The target is Centromere protein X from Mesangiospermae: MLSTLSCQVGTGTSKKSRPTTANPSALRVSCELLRLFVTEAIERAAIIAEAEGINKIEPTHLERILPQLLLDF

The starting nanobody, numbered sequentially along its chain: QVQLVESGGGLVQAGGSLRLSCAASGSTSSISVMGWYRQAPGKQRELVAAISSRRITEYGDFVKGRFTISRGNAKNTVYLQMNSLSVEDTAVYYCAALEDRSYYYYTAYWGQGTQVTVSS

The two are predicted to dock like this:
Amino acid sequence: MLSTLSCQVGTGTSKKSRPTTANPSALRVSCELLRLFVTEAIERAAIIAEAEGINKIEPTHLERILPQLLLDF
Amino acid sequence: QVQLVESGGGLVQAGGSLRLSCAASGSTSSISVMGWYRQAPGKQRELVAAISSRRITEYGDFVKGRFTISRGNAKNTVYLQMNSLSVEDTAVYYCAALEDRSYYYYTAYWGQGTQVTVSS
Repeated sequence: MLSTLSCQVGTGTSKKSRPTTANPSALRVSCELLRLFVTEAIERAAIIAEAEGINKIEPTHLERILPQLLLDF
Repeated sequence: QVQLVESGGGLVQAGGSLRLSCAASGSTSSISVMGWYRQAPGKQRELVAAISSRRITEYGDFVKGRFTISRGNAKNTVYLQMNSLSVEDTAVYYCAALEDRSYYYYTAYWGQGTQVTVSS
């Protein structure tokens, strides 16, 4: 699944969420928005990769979908 | 682990319509993208339509608004409504399901394909 990005606030190795700024709710929403963006990028890139018969996403697949993805967000 | 069953193909006159269906069964919880790809004799396989887990759709350039993909409520079924068909749409249409494996890899599952033939 596209759960490779985790929305946890704090150090990269932290097992607990801990505020690093004065507004942890804004950080949480920003992190979730980024996770959705990455998820959509991977899904769009996979559609292109599969049309080419490749089971791996390459940087060129991302480059092809990124302009429209950025407009859609 | 995932089986895909297509239906709805066949012979149709130019200008006509067909509706393709594809149902996924098995271990389907990890499927993110479902869609349709086609291959005509002597041509490379090409994207027809795909729909993401968030129901965002992508279409091949040749579709030009003629086809519509949709996904059932449980996300294991996709449909392709094909309108204004022409002879150039003649191909084997394959249902595909993409399962996320990791950051860079996915697994693709394929149906056996359903023939669509458009006569003039």

All structures and outcomes here come from computation, and none has been measured by experiment.

Does the A108W substitution in the nanobody's CDR3 make a better binder than the starting design? No, predicted binding is about equal. Neither the small alanine nor the bulky tryptophan gives a reliable placement on the target. The starting design stays as the baseline, the best so far, on which each new design is built.

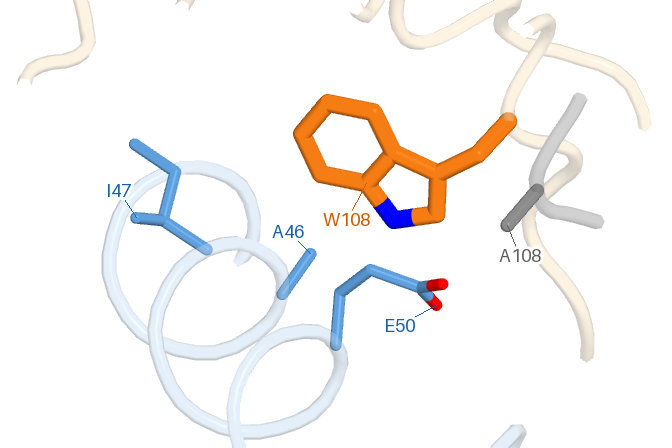
A108W near target residues A46, I47 and E50, with the old side chain in gray, the new one in orange and the target's residues in blue. These views use one predicted model apiece and draw its polar contacts as dashes; the description keeps to bonds found in a majority of the models.

Does V33F, in CDR1, leave binding intact? No, it is predicted to impair binding. An aromatic ring may need more room than the compact valine, but with the docking uncertain for both, no particular clash can be named.

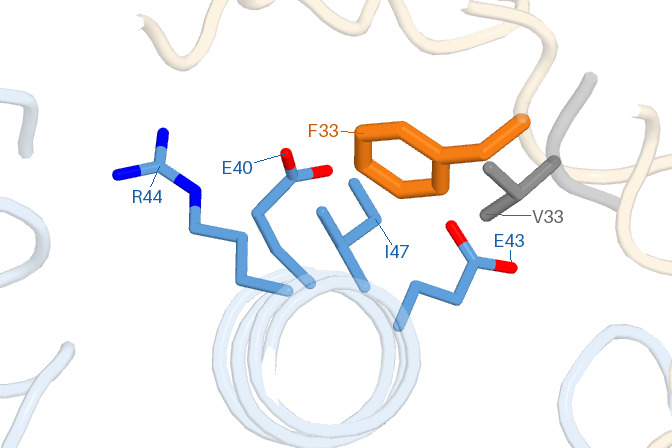
V33F with target residues E40, E43, R44 and I47.

Is the Y104Q design, altered in CDR3, likely to gain or lose affinity? Neither, as affinity is expected to hold. The model now places the binder, with a backbone hydrogen bond between its Q104 and target I57. That bond needs no particular side chain, and the glutamine is not kept.

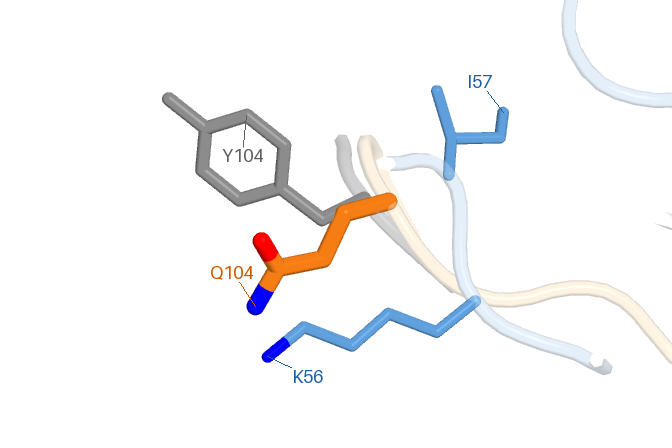
Y104Q beside target residues K56 and I57.

What does L98Y in CDR3 mean for target engagement? Weaker engagement is predicted. Tyrosine brings both a rigid ring and a polar hydroxyl where leucine is purely hydrocarbon. Neither complex is defined well enough to show which feature matters, and leucine stays.

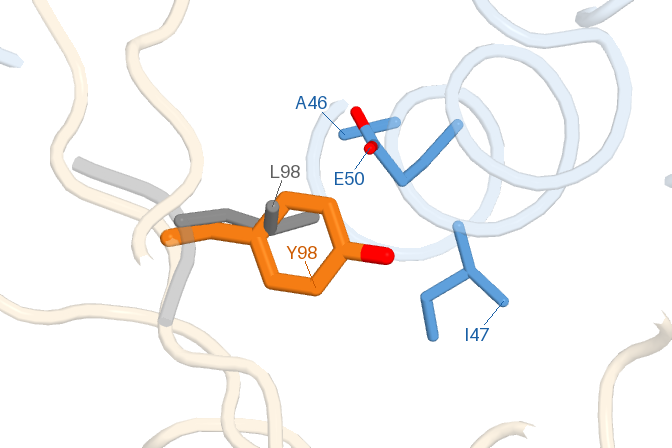
L98Y with target residues A46, I47 and E50.

How does Y104D alter the interaction with the target? It leaves the modelled interaction about the same. An aromatic CDR3 residue gives way to a short acid, but the binder's position is unsettled with either, so this is only weak evidence of tolerance.

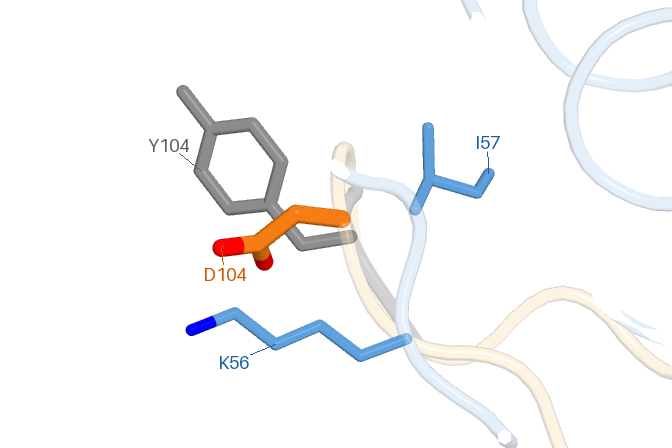
Y104D beside target residues K56 and I57.

With V33Y in CDR1 and E58D in CDR2, would the binder hold on more firmly? No, less firmly, according to the prediction. There are no dependable contacts to inspect. A second ring at binder position 33 again accompanies a loss, suggesting limited space, although the shorter acid at 58 could also contribute.

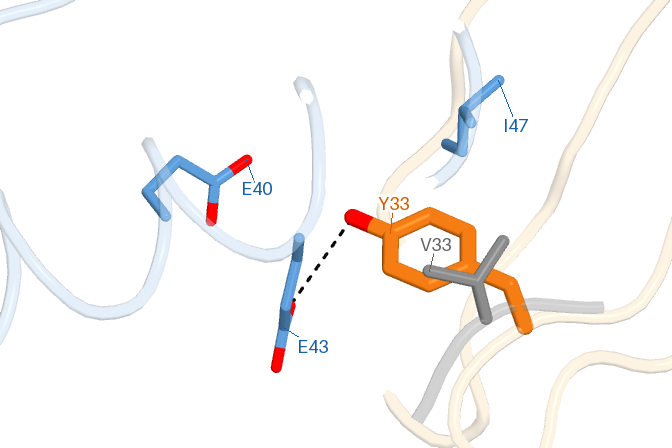
V33Y with target residues E40, E43 and I47.

Suppose we claim that D100G, in CDR3, binds better than the baseline. Do you agree? The prediction disagrees, rating the two about equal. Removing the acidic side chain yields a defined placement that the baseline lacks, yet G100 only grazes target L2. Glycine has little to offer a hydrophobic neighbour, and it is not retained.

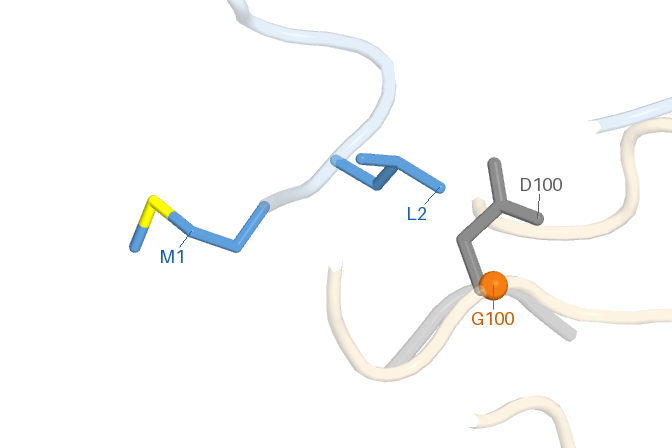
D100G near target residues M1 and L2.

Does binding survive S32H in CDR1? Yes, computed binding is essentially untouched. Histidine is larger than serine and still polar, but neither version docks convincingly enough to reveal a partner for it. Serine stays.

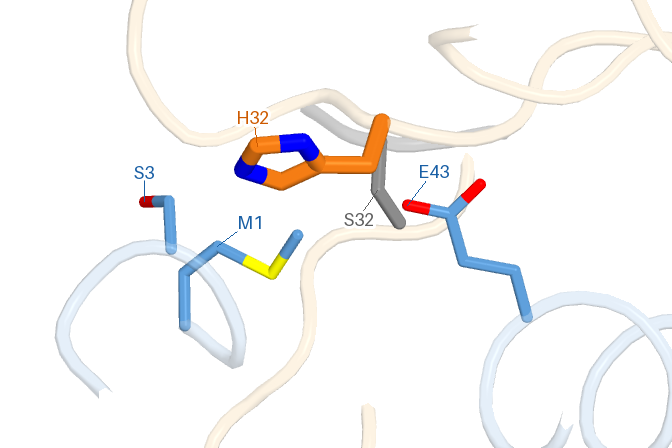
S32H with target residues M1, S3 and E43.

Should A50I in CDR2, together with Y103I in CDR3, raise or lower affinity? The pair is expected to lower it. One substitution adds branched bulk and the other removes a ring. With no trustworthy arrangement before or after, the loss cannot be assigned to either.

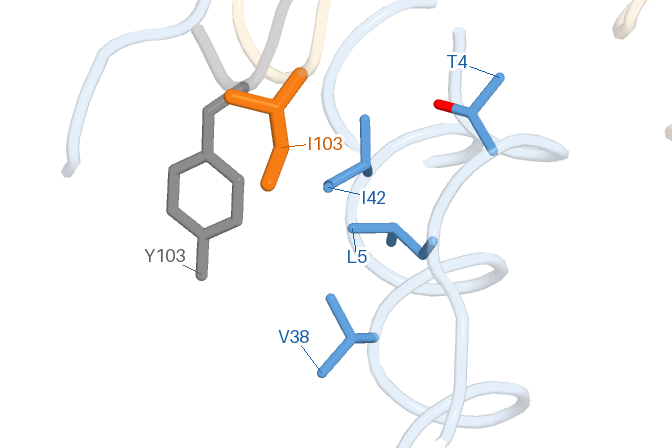
Y103I among target residues T4, L5, V38 and I42.

What follows for engagement when CDR2 takes both R54F and E58Y? The prediction is no real change. Two charged side chains become aromatic, but the binder's orientation remains unresolved. Extra hydrophobic surface brings no evident benefit here, and the starting design remains the baseline.

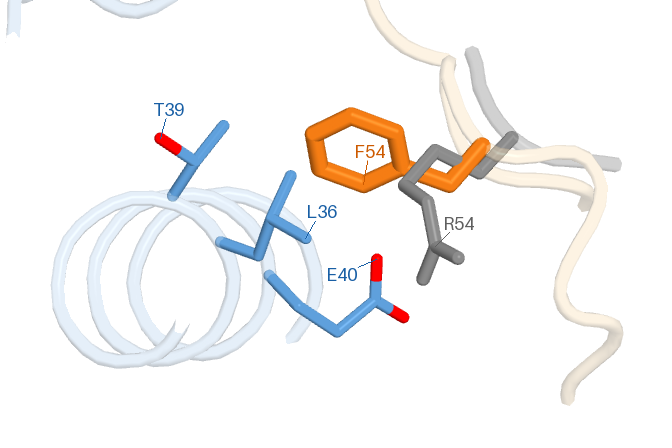
R54F with target residues L36, T39 and E40.

How does Y106F in CDR3 affect the interaction? The predicted interaction is enhanced, and this design becomes the baseline. Where the tyrosine version has no settled placement, F106 rests against target A46, A49, E50, N55 and I57, and its backbone hydrogen-bonds to that of N55. The only chemical difference is the missing hydroxyl. A reasonable inference is that this patch, where a target helix bearing small alanines runs into a loop, suits a wholly nonpolar ring.

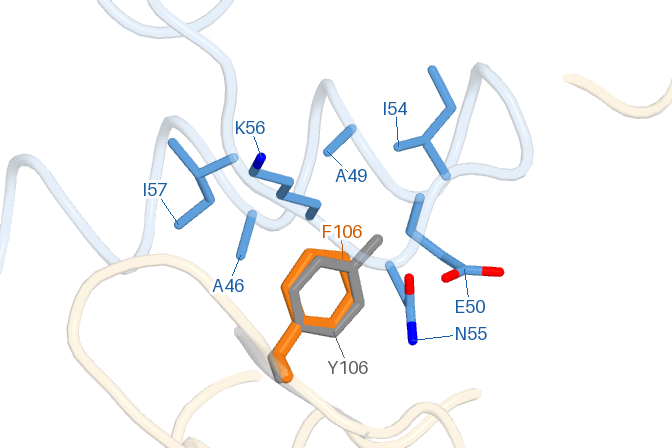
Y106F with target residues A46, A49, E50, N55 and I57.

Would adding Y103L in CDR3 tighten the hold? No, the modelled hold is about as firm as before. Y103 lies against target L5, whereas leucine meets target I42. Elsewhere, binder E58 gains contact with target I47 and binder D100 loses target M1. The exchanges appear to balance, and tyrosine stays.

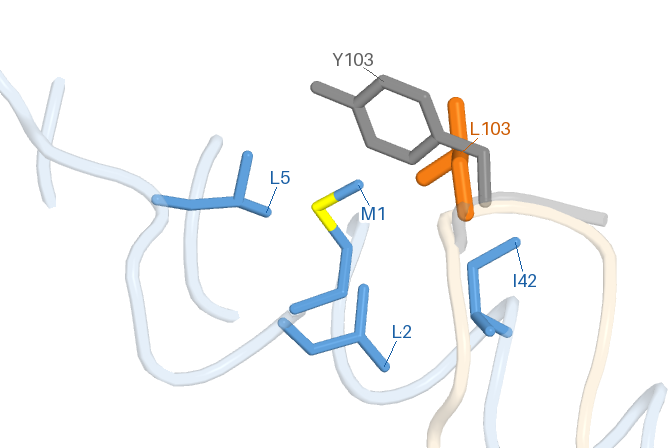
Y103L among target residues M1, L2, L5 and I42.

Now that F106 is present, is it fair to claim that L98Y makes a better binder? No, predicted binding is again worse. In the baseline, this CDR3 leucine sits against target A46 and E50, and with tyrosine the complex loses its clear arrangement. The longer side chain with its polar tip may be hard to accommodate against the helix.

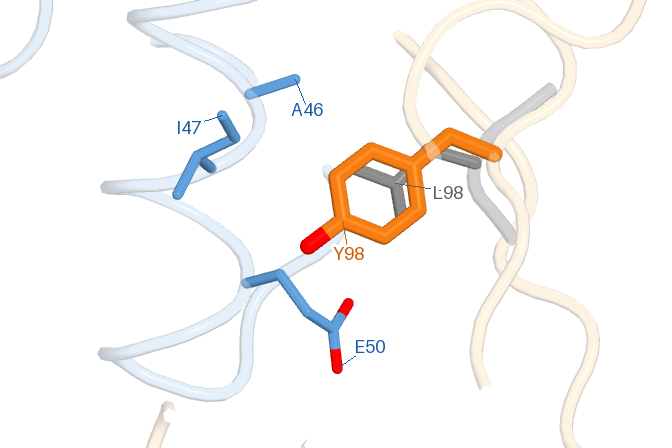
L98Y beside target residues A46, I47 and E50.

Does Y104S leave binding intact? Yes, it is essentially unchanged in the prediction. Tyrosine and serine make the same backbone hydrogen bond to the backbone of target I57, though binder D100 loses its contact with target M1. As glutamine and aspartate are also neutral here, this CDR3 position probably works mainly through its main chain. The baseline keeps Y104.

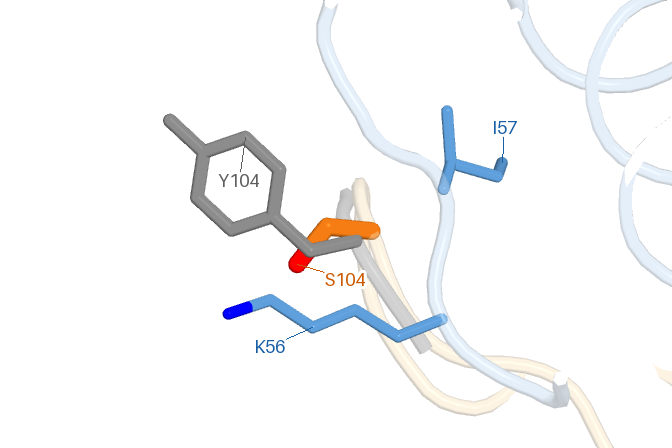
Y104S beside target residues K56 and I57.

Is D100F, in CDR3, likely to gain or lose affinity? It is predicted to gain a great deal, and it joins F106 in the baseline. Aspartate touches only target M1 and L2. Phenylalanine keeps L2 and reaches I42, E43 and A46 on the target helix, while binder S52 stops packing against E43. The ring plausibly covers a largely hydrophobic patch, and it also removes a negative charge from near E43. Since glycine removes that charge without benefit, albeit in an earlier baseline, the added packing seems the likelier explanation.

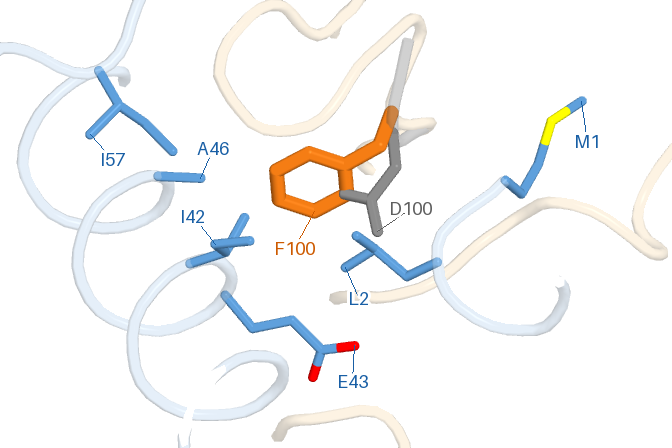
D100F with target residues M1, L2, I42, E43 and A46.

What do S52G and I56L, both in CDR2, do to engagement? No change in engagement is expected. Binder S52 hydrogen-bonds to target E40, whereas glycine merely brushes target E43. Leucine at 56 leans on E40 just as isoleucine does. Either the serine's bond is worth little or the leucine compensates, and neither substitution is carried forward.

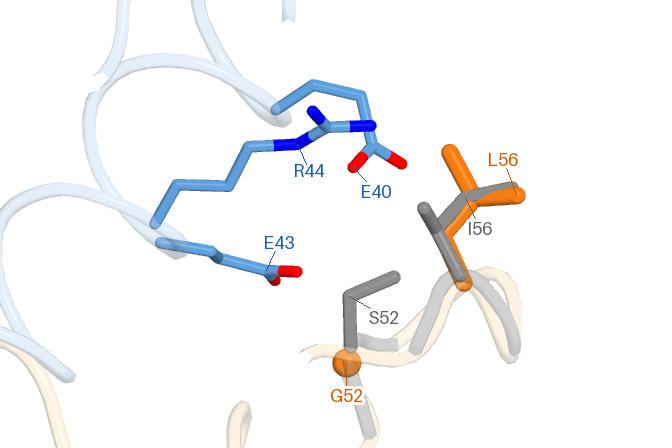
S52G and I56L with target residues E40, E43 and R44.

How does restoring the CDR3 hydroxyl through F106Y alter the interaction? The computed interaction is greatly diminished. Tyrosine keeps the contacts with target A46, A49, E50 and N55, including the backbone bond to N55. It also touches target K56 and hydrogen-bonds to the E50 side chain and the backbones of E50 and I54, while binder W110 gains a bond to E50. These contacts do not explain the loss. Perhaps the new bonds fail to repay the cost of stripping water from the hydroxyl. Both comparisons at this position favor phenylalanine, which stays.

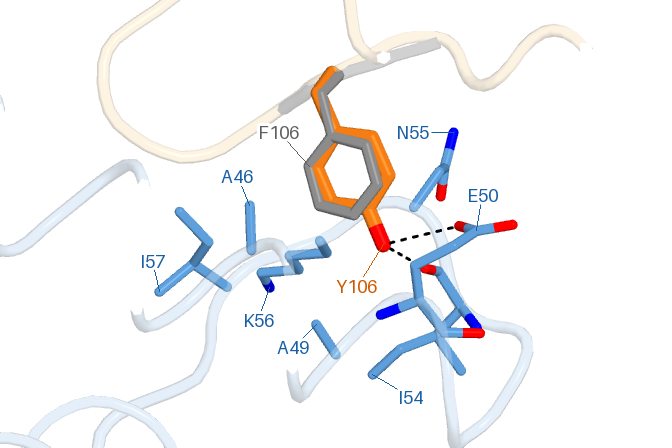
F106Y with target residues A46, A49, E50, I54, N55 and K56.

Given S32K in CDR1 and A108Y in CDR3, would the binder grip more firmly? No, the predicted grip is far weaker. In the baseline, binder S32 sits against target E43 and binder A108 against target E50. With both enlarged, the binder no longer finds a reliable placement. Lysine might seem a natural partner for glutamate, but crowding at either site could outweigh that attraction. Both small residues stay.

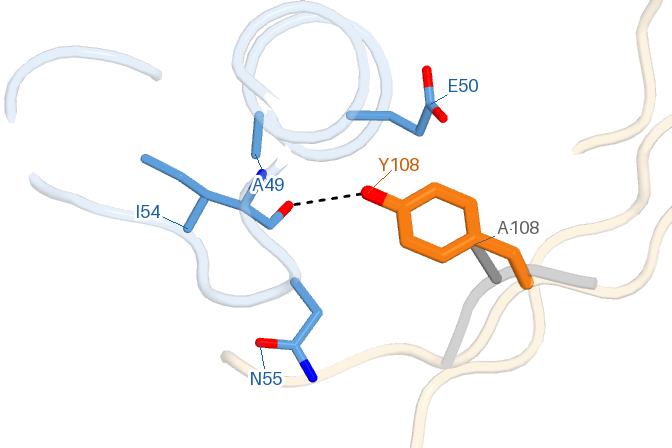
A108Y with target residues A49, E50, I54 and N55.

Would you agree that I56S in CDR2 with L98F in CDR3 gives a better binder than the baseline? The prediction agrees, and both are kept. Isoleucine at 56 only rests against target E40, whereas serine hydrogen-bonds to target E40 and R44, a plausible match for that charged surface. F98 retains leucine's contacts with target A46 and E50 and adds I47, and binder S52 regains its packing against target E43. Neither substitution is tested alone, so the credit belongs to the pair. Still, a ring can evidently fit at 98, which suggests that tyrosine's difficulty there lies in its hydroxyl.

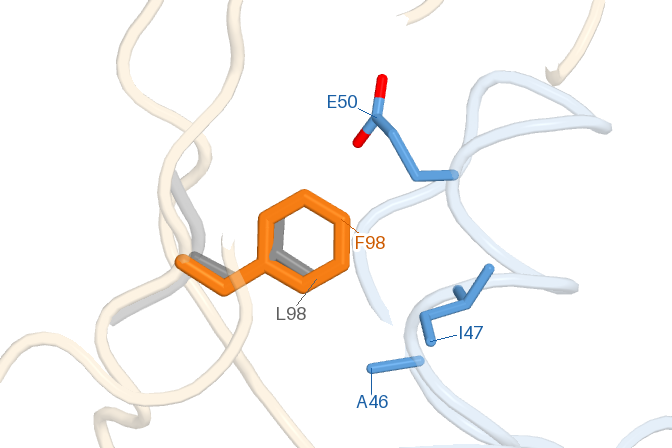
L98F with target residues A46, I47 and E50.

This design, carrying I56S, L98F, D100F and Y106F, is the best overall and is predicted to bind far better than the start. Its sequence is: QVQLVESGGGLVQAGGSLRLSCAASGSTSSISVMGWYRQAPGKQRELVAAISSRRSTEYGDFVKGRFTISRGNAKNTVYLQMNSLSVEDTAVYYCAAFEFRSYYYFTAYWGQGTQVTVSS

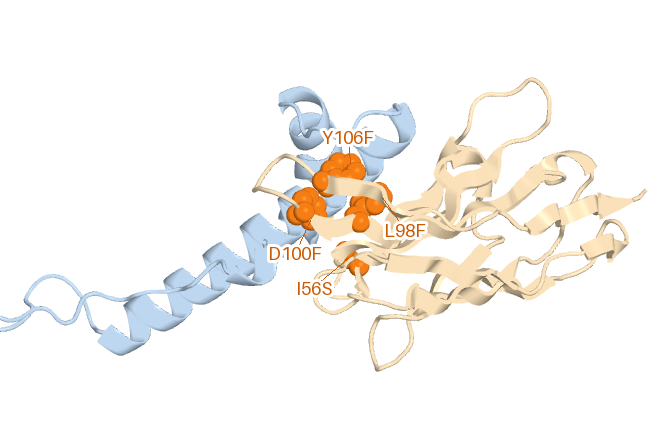
The whole final complex, with the target in pale blue, the binder in pale orange and the side chains that differ from the start as orange spheres.

What, then, does this target want from a binder? Within a final interface modelled with moderate confidence, the predictions favor nonpolar CDR3 rings laid along the target helix. The clearest cases are F100, against target L2, I42, E43 and A46, and F106, against target A46, A49, E50 and N55. F98 over target A46, I47 and E50 is favored in combination with a small polar S56 beside target E40 and R44.

The backbones of binder residues 104 and 106 fasten to the target loop at I57 and N55. The side chain at 104 can vary, and 103 accepts tyrosine or leucine. Around this core, binder V33, L47, A50 and E58 meet target I47, binder S52 and S53 hydrogen-bond to target E40 and E43 respectively, and framework Y37, R45 and W110 gather at target E50, with R45 forming a salt bridge.

The predictions argue against tyrosine at binder positions 98 and 106, against aromatic bulk at 33, and against enlarging 32 and 108 together. At 106 in particular, they favor the plain hydrophobic ring even when a hydroxyl offers more hydrogen bonds.